A tryptophan on a helix, with a glycine one turn away and arginines nearby, marked the binding site of the target, an EH domain-containing protein from Passeriformes. All structures and binding effects described here were computed rather than measured and, however plausible, remain predictions.

Target sequence: MKDKAKYDEIFYGLAPDGGKLSGRRAKGWMVASNLPSSVLGRIWQLSDVDRDGMLDHEEFALAGHLIGAKLEGRGLPADLPPRLVPPSKRRHKGSAE

Starting sequence of the 91-residue minibinder: SPSKKELEKAFEDMREIVKEVGKKFPKFKKDLIELFEILKEERKHEKDLKKLASDFEDLMIKGIYFLNVDDPEYEEFKKMFRKKVKERFGQ

Modelled complex:
């Protein structure tokens, strides 16, 4: 993802706990985009790749990428394409999640 | 792959779940409807009904959580929603 370093800076500025942001902490930043709330709910769901209900720095960057895509007028993918799956999550049989 | 009728039936079953759960949790009803409309548009050509049902449940559970952070009714909503999906889609 092109803007990973930018999103990491924002992520750590939101004071993650144990390397992760809760929905409460992430929501404030995501709502600031002014995208419709249902769209943000979908982005949240796409970004929580390991399904633990929190975003690590890689999932946060994915959320930022998807927000950016929507703000530029692009659609959200129905399924997360492999190239957008964070590297740490790509081996994916679900066992590391 | 599923017929168009099978896909339409799946969406109708999902709509009924949204309606039933939205009646029990009125504060979530608008969010449920809007999230469902997003799913419906994204998956209007879906070819895997099992995946569709799983993605429906995941979207609604996570979407309602995110849109209603710290709502005290969330855990009850989640339990009911999963039960309704299981009843309708055999999970």
């Amino acid at each position: 993802m092109k803007d990973k370093a930018k999103y990491d800076e924002i992520f750590y500025g939101l004071a993650p706990d144990g390397g992760k942001l809760s929905g409460r902490r992430a929501k404030g930043w995501m709502v600031a985009s002014n995208l419709p709330s249902s769209v943000l709910g979908r982005i949240w769901q796409l970004s929580d790749v390991d399904r633990d209900g929190m975003l690590d720095h890689e999932e946060f960057a994915l959320a930022g990428h998807l927000i950016g895509a929507k703000l530029e007028g692009r659609g959200l993918p129905a399924d997360l394409p492999p190239r957008l799956v964070p590297p740490s999550k790509r081996r994916h049989k679900g066992s590391a999640e | 792959s599923p017929s168009k009728k099978e896909l339409e039936k799946a969406f109708e079953d999902m709509r009924e779940i949204v309606k039933e759960v939205g009646k029990k949790f009125p504060k979530f009803k608008k969010d449920l409807i809007e999230l469902f409309e997003i799913l419906k548009e994204e998956r209007k050509h879906e070819k895997d009904l099992k995946k569709l049902a799983s993605d429906f449940e995941d979207l609604m559970i996570k979407g309602i959580y995110f849109l209603n952070v710290d709502d005290p009714e969330y855990e009850e909503f989640k339990k009911m929603f999963r039960k309704k999906v299981k009843e309708r889609f055999g999970q």

From helix 3 of the binder, F66 rested against that tryptophan, target W44, while helix 2 lay along target S38, V39 and R42. Each variant carried one binder mutation and was compared with the parent sequence, the best design up to that point.

K to R at position 62, in helix 3, greatly improved predicted binding and was kept. The lysine had lain against target Q45 and R51. Arginine stayed there, still near the positive R51, but added hydrogen bonds to the backbone of target Q45 and D48 and a salt bridge to D48. Its broad guanidinium group probably explained the gain, although binder Y65 also picked up a contact with target G53.

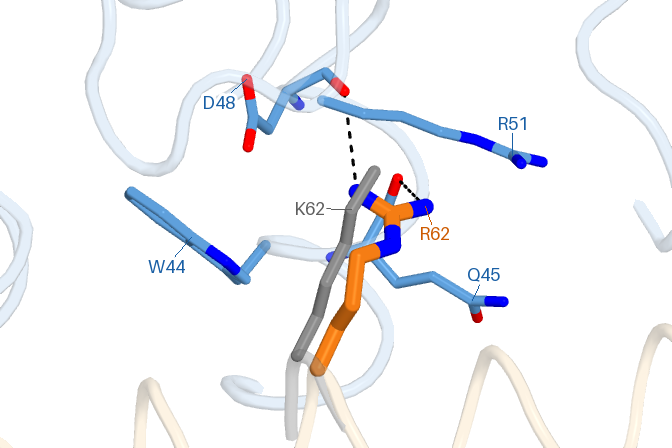
K to R at position 62 beside target W44, Q45, D48 and R51, with the old side chain gray, the new one orange and target residues blue. The close-ups each come from a single predicted structure, whose polar contacts are dashed; the discussion ignores those that don't recur across predictions.

With D to N at position 70, in the loop after helix 3, computed binding went down. Aspartate had formed a salt bridge with target R24, which the similarly sized but neutral asparagine only grazed, suggesting that the charge mattered.

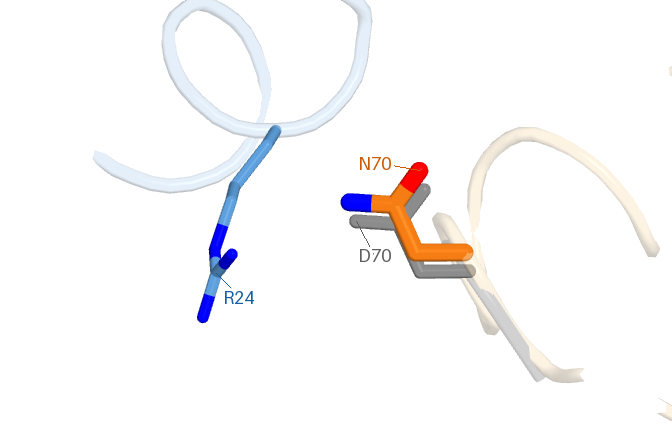
D to N at position 70, with target R24.

The variant with G to S at position 63, in helix 3, came out ahead in the prediction and became the parent sequence. Glycine had scarcely reached target G41, whereas serine sat against it and hydrogen-bonded to its backbone, which a glycine leaves accessible. Binder D31 and E34 gained hydrogen bonds to target S37 and S38, respectively, and binder E42 met target A78, while binder Y65 lost contact with target W44 and G53.

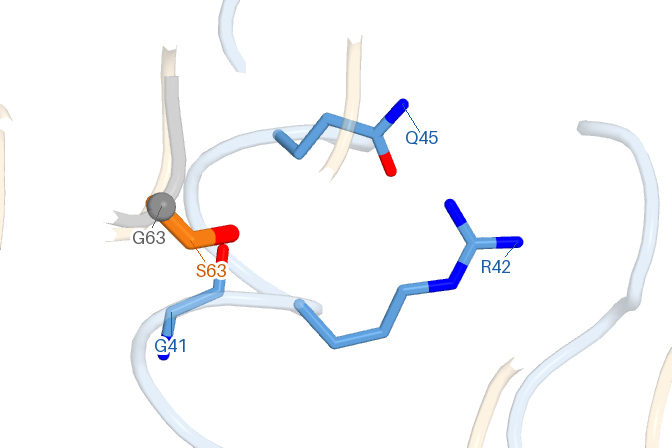
G to S at position 63, with target G41, R42 and Q45.

I to M at position 38, in helix 2, reduced predicted binding. Methionine retained the isoleucine's contacts with target S38 and V39 and also reached R42, but the recently gained contacts of binder D31, E34 and E42 disappeared. The longer side chain may have shifted the helix.

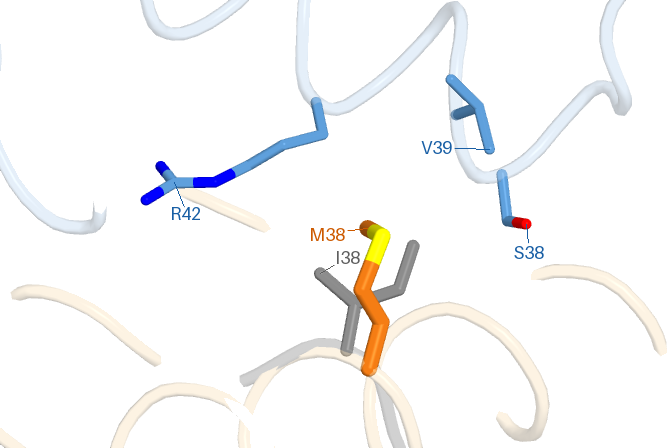
I to M at position 38, with target S38, V39 and R42.

R to F at position 43, also in helix 2, came out far behind in the prediction. Phenylalanine lay against target R42 and A78 and removed a positive charge near the former, but gave up the arginine's hydrogen bond to the A78 backbone. The same contacts of binder D31, E34 and E42 were lost, and these costs apparently outweighed any relief of repulsion.

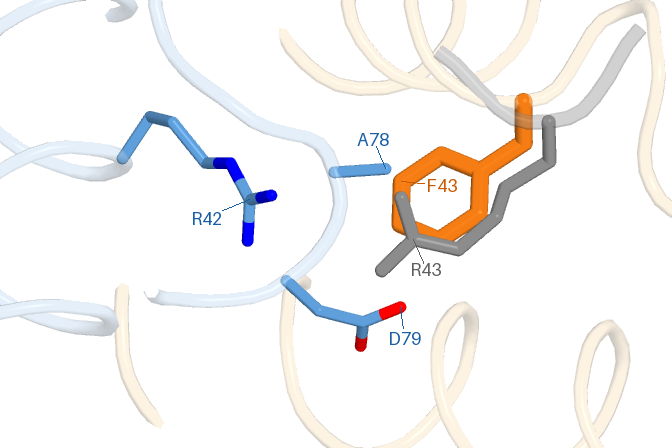
R to F at position 43, with target R42, A78 and D79.

Computed binding fell sharply with D to F at position 58, in helix 3. Aspartate had made a hydrogen bond to target Q45 and a salt bridge to target R51, neither of which a phenyl ring can supply. The variant could not be placed reliably, so its contacts were unknown.

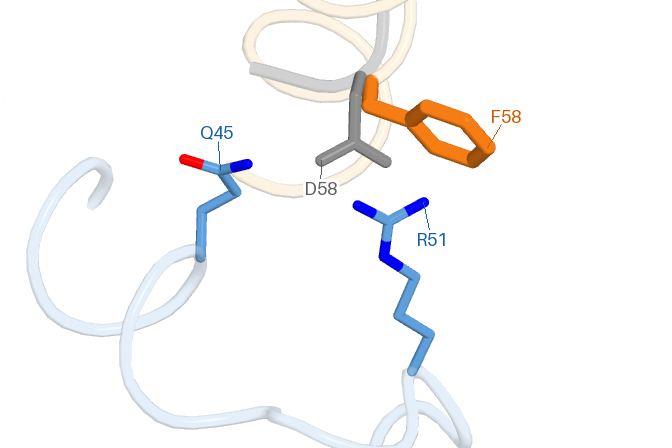
D to F at position 58, with target Q45 and R51.

The variant with E to R at position 42, in helix 2, was predicted to bind much more weakly. The binder's glutamate had formed a salt bridge with target R42. The new arginine touched that residue and target A78, but presumably turned attraction into repulsion. Binder E34 also lost its hydrogen bond to target S38.

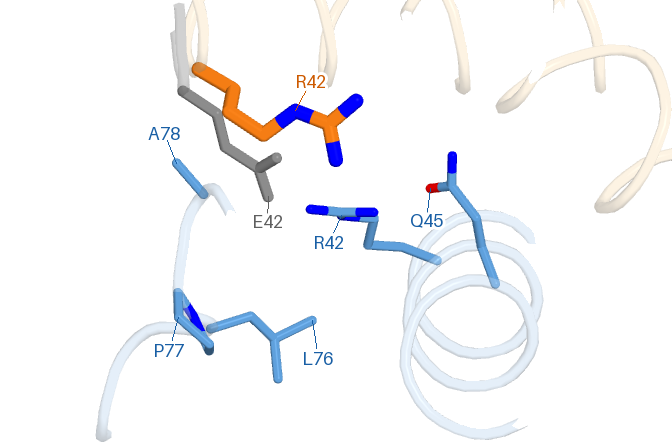
E to R at binder position 42, with target R42, Q45, L76, P77 and A78.

F to Y at position 66, in helix 3, lowered computed binding. Phenylalanine had nestled among target K27, M30, L40, G41 and W44, of which tyrosine retained only W44. The added hydroxyl seemed to fit poorly in this largely nonpolar pocket. Elsewhere, binder E34 settled against target S38, and binder D55 was no longer near target D79.

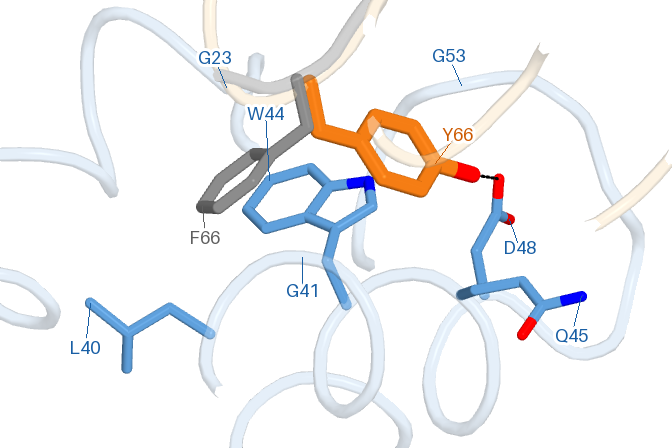
F to Y at position 66, with target residues including L40, G41 and W44.

For L to F at the neighboring position 67, predicted binding was greatly reduced. Leucine had rested on target S37 and G41, with a backbone hydrogen bond to target K27. The ring may have been too bulky so close to the target helix, but the modelled arrangement was too uncertain to confirm this.

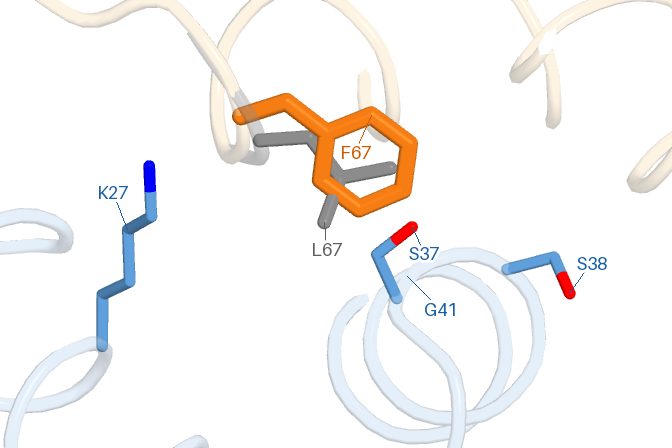
L to F at position 67, with target K27, S37, S38 and G41.

I to T at position 38 put the variant far behind in the prediction. Where isoleucine had covered target S38 and V39, the smaller, more polar threonine merely brushed S38. As with methionine, binder D31, E34 and E42 lost contacts. Both results suggested that the size and shape of isoleucine helped seat helix 2.

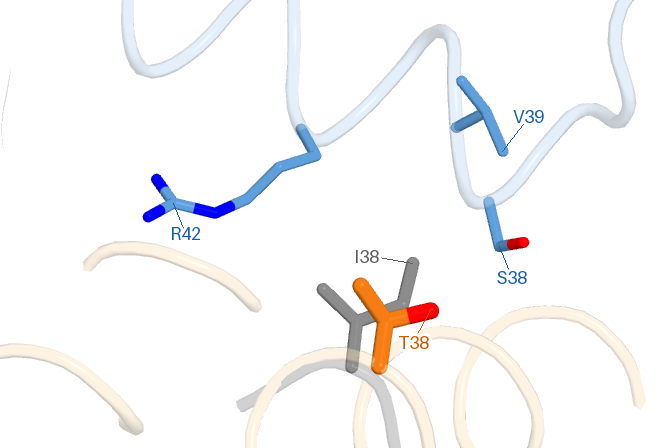
I to T at position 38, with target S38, V39 and R42.

After E to W at position 42, computed binding dropped steeply. Tryptophan leaned on target R42 and A78 and hydrogen-bonded to the A78 backbone, but the salt bridge was gone. Binder R43 lost its own bond to that backbone and its proximity to target R42, and binder I38 left target V39, though binder V69 reached target G23. Together with the arginine variant, this pointed to a need for negative charge here.

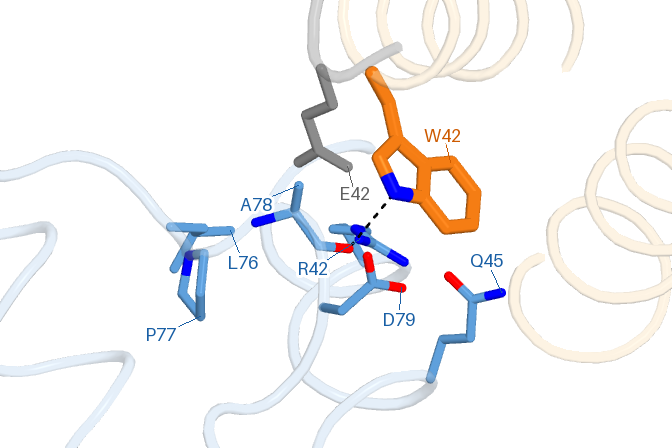
E to W at binder position 42, with target residues including R42, A78 and D79.

D to E at position 58 also greatly reduced predicted binding. Glutamate preserved the salt bridge with target R51 but not the hydrogen bond to target Q45, while binder F66 gained a contact with target G23. Charge alone appeared insufficient, and the extra methylene probably spoiled the fit.

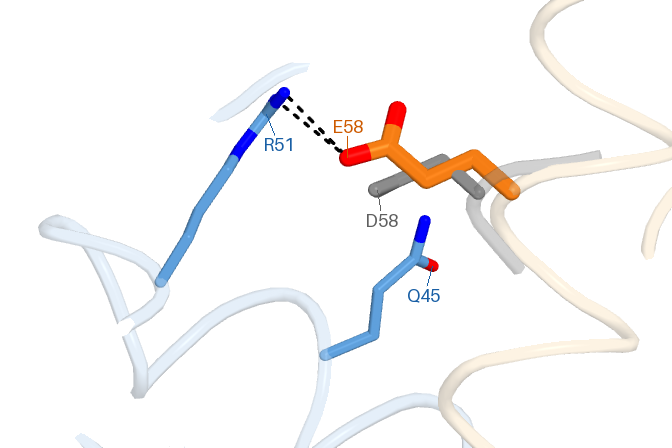
D to E at position 58, with target Q45 and R51.

With F to M at position 66, the binder was predicted to bind far more weakly. Methionine still touched target K27, L40 and W44, but not M30 or G41. Binder L67 also parted from target G41, and binder E42 from target A78. A flexible chain seemed to fill the pocket less well than a flat ring.

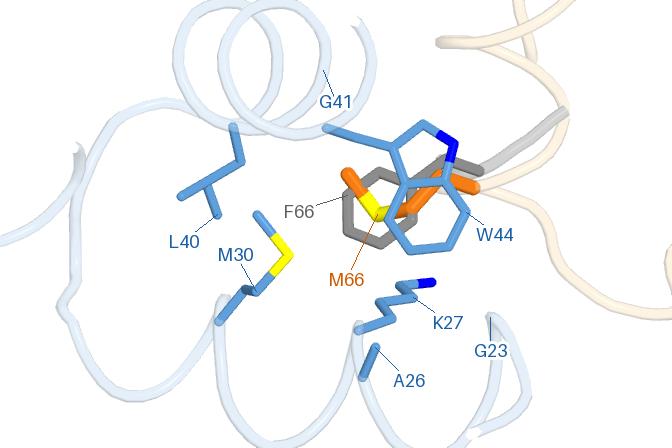
F to M at position 66, with target residues including K27, M30, L40, G41 and W44.

With D to S at position 55, in helix 3, computed binding went up, and the mutation was carried forward. Aspartate had sat near the likewise negative target D79, whereas the neutral serine made only glancing contact with target Q45. The benefit most likely came from removing repulsion.

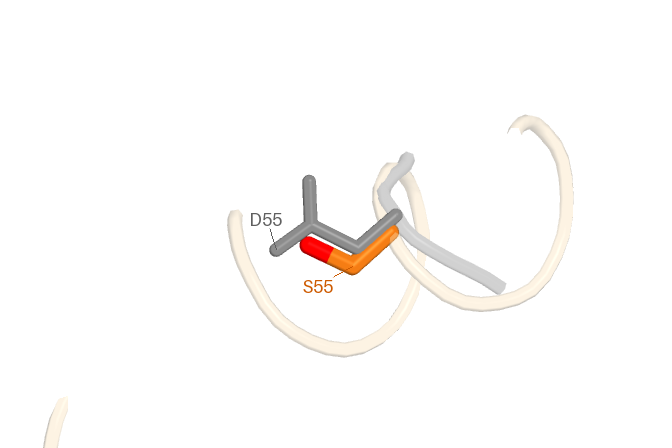
D to S at position 55, with no target residue near enough to be drawn.

R to F at position 43, repeated on this new parent sequence, again came out far behind in the prediction. The arginine now had a salt bridge with target D79 as well as its hydrogen bond to the target A78 backbone. A phenylalanine side chain can form neither, a plausible cause, although no dependable structure emerged for the variant.

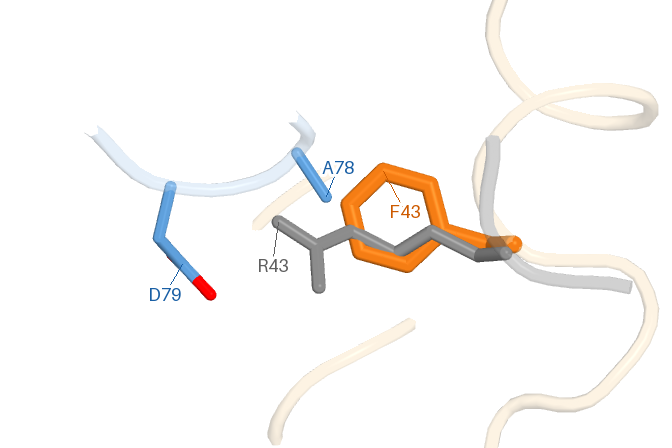
R to F at position 43, with target A78 and D79.

D to G at position 58 reduced predicted binding. Glycine hardly touched target Q45 and lacked the aspartate's bonds to it and to target R51. The penalty was smaller than with phenylalanine or glutamate, perhaps because a gap was easier to accommodate than an oversized side chain, but the contacts did not settle this.

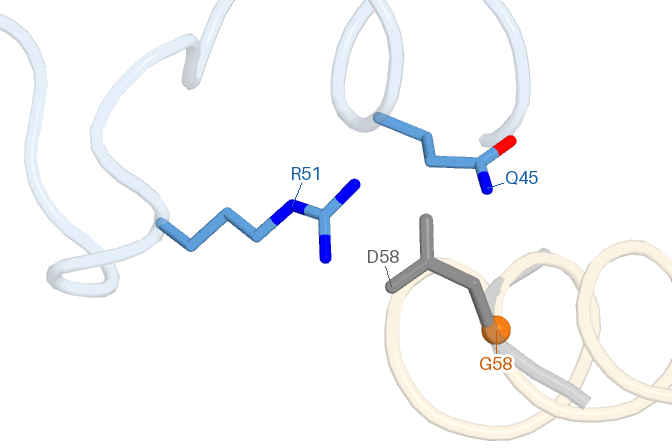
D to G at position 58, with target Q45 and R51.

The best design overall combined K to R at position 62, G to S at position 63 and D to S at position 55. It was predicted to bind much more tightly than the starting design, and its interface was modelled with confidence.

Final sequence: SPSKKELEKAFEDMREIVKEVGKKFPKFKKDLIELFEILKEERKHEKDLKKLASSFEDLMIRSIYFLNVDDPEYEEFKKMFRKKVKERFGQ

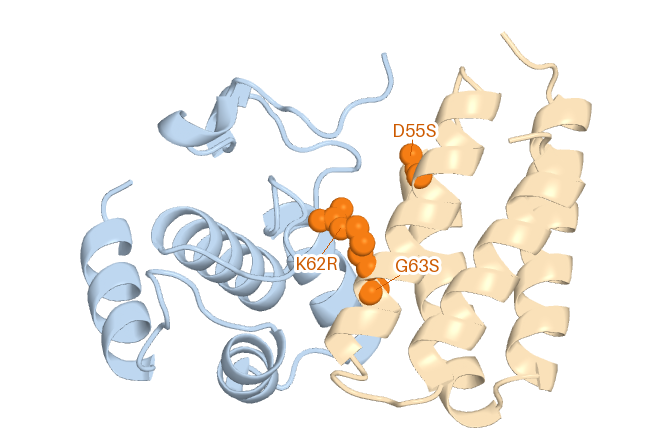
The final complex, with the target pale blue, the binder pale orange and the side chains that differ from the start as orange spheres.

The predictions favored a binder with closely fitted nonpolar side chains: phenylalanine at position 66 in the pocket beside target W44, leucine at 67 against target S37 and G41, and isoleucine at 38 over target S38 and V39. Around these, they favored acidic residues facing the target's arginines, with binder E42, D58 and D70 paired with target R42, R51 and R24, respectively. Hydrogen bond donors directed at the target backbone also fared well, namely arginine at binder positions 43 and 62 and a small serine at 63, as did a neutral residue at 55. The predictions argued against negative charge at that position near target D79, against removing the salt bridges or lengthening the acid at 58, and against altering the size or polarity of the fitted nonpolar side chains.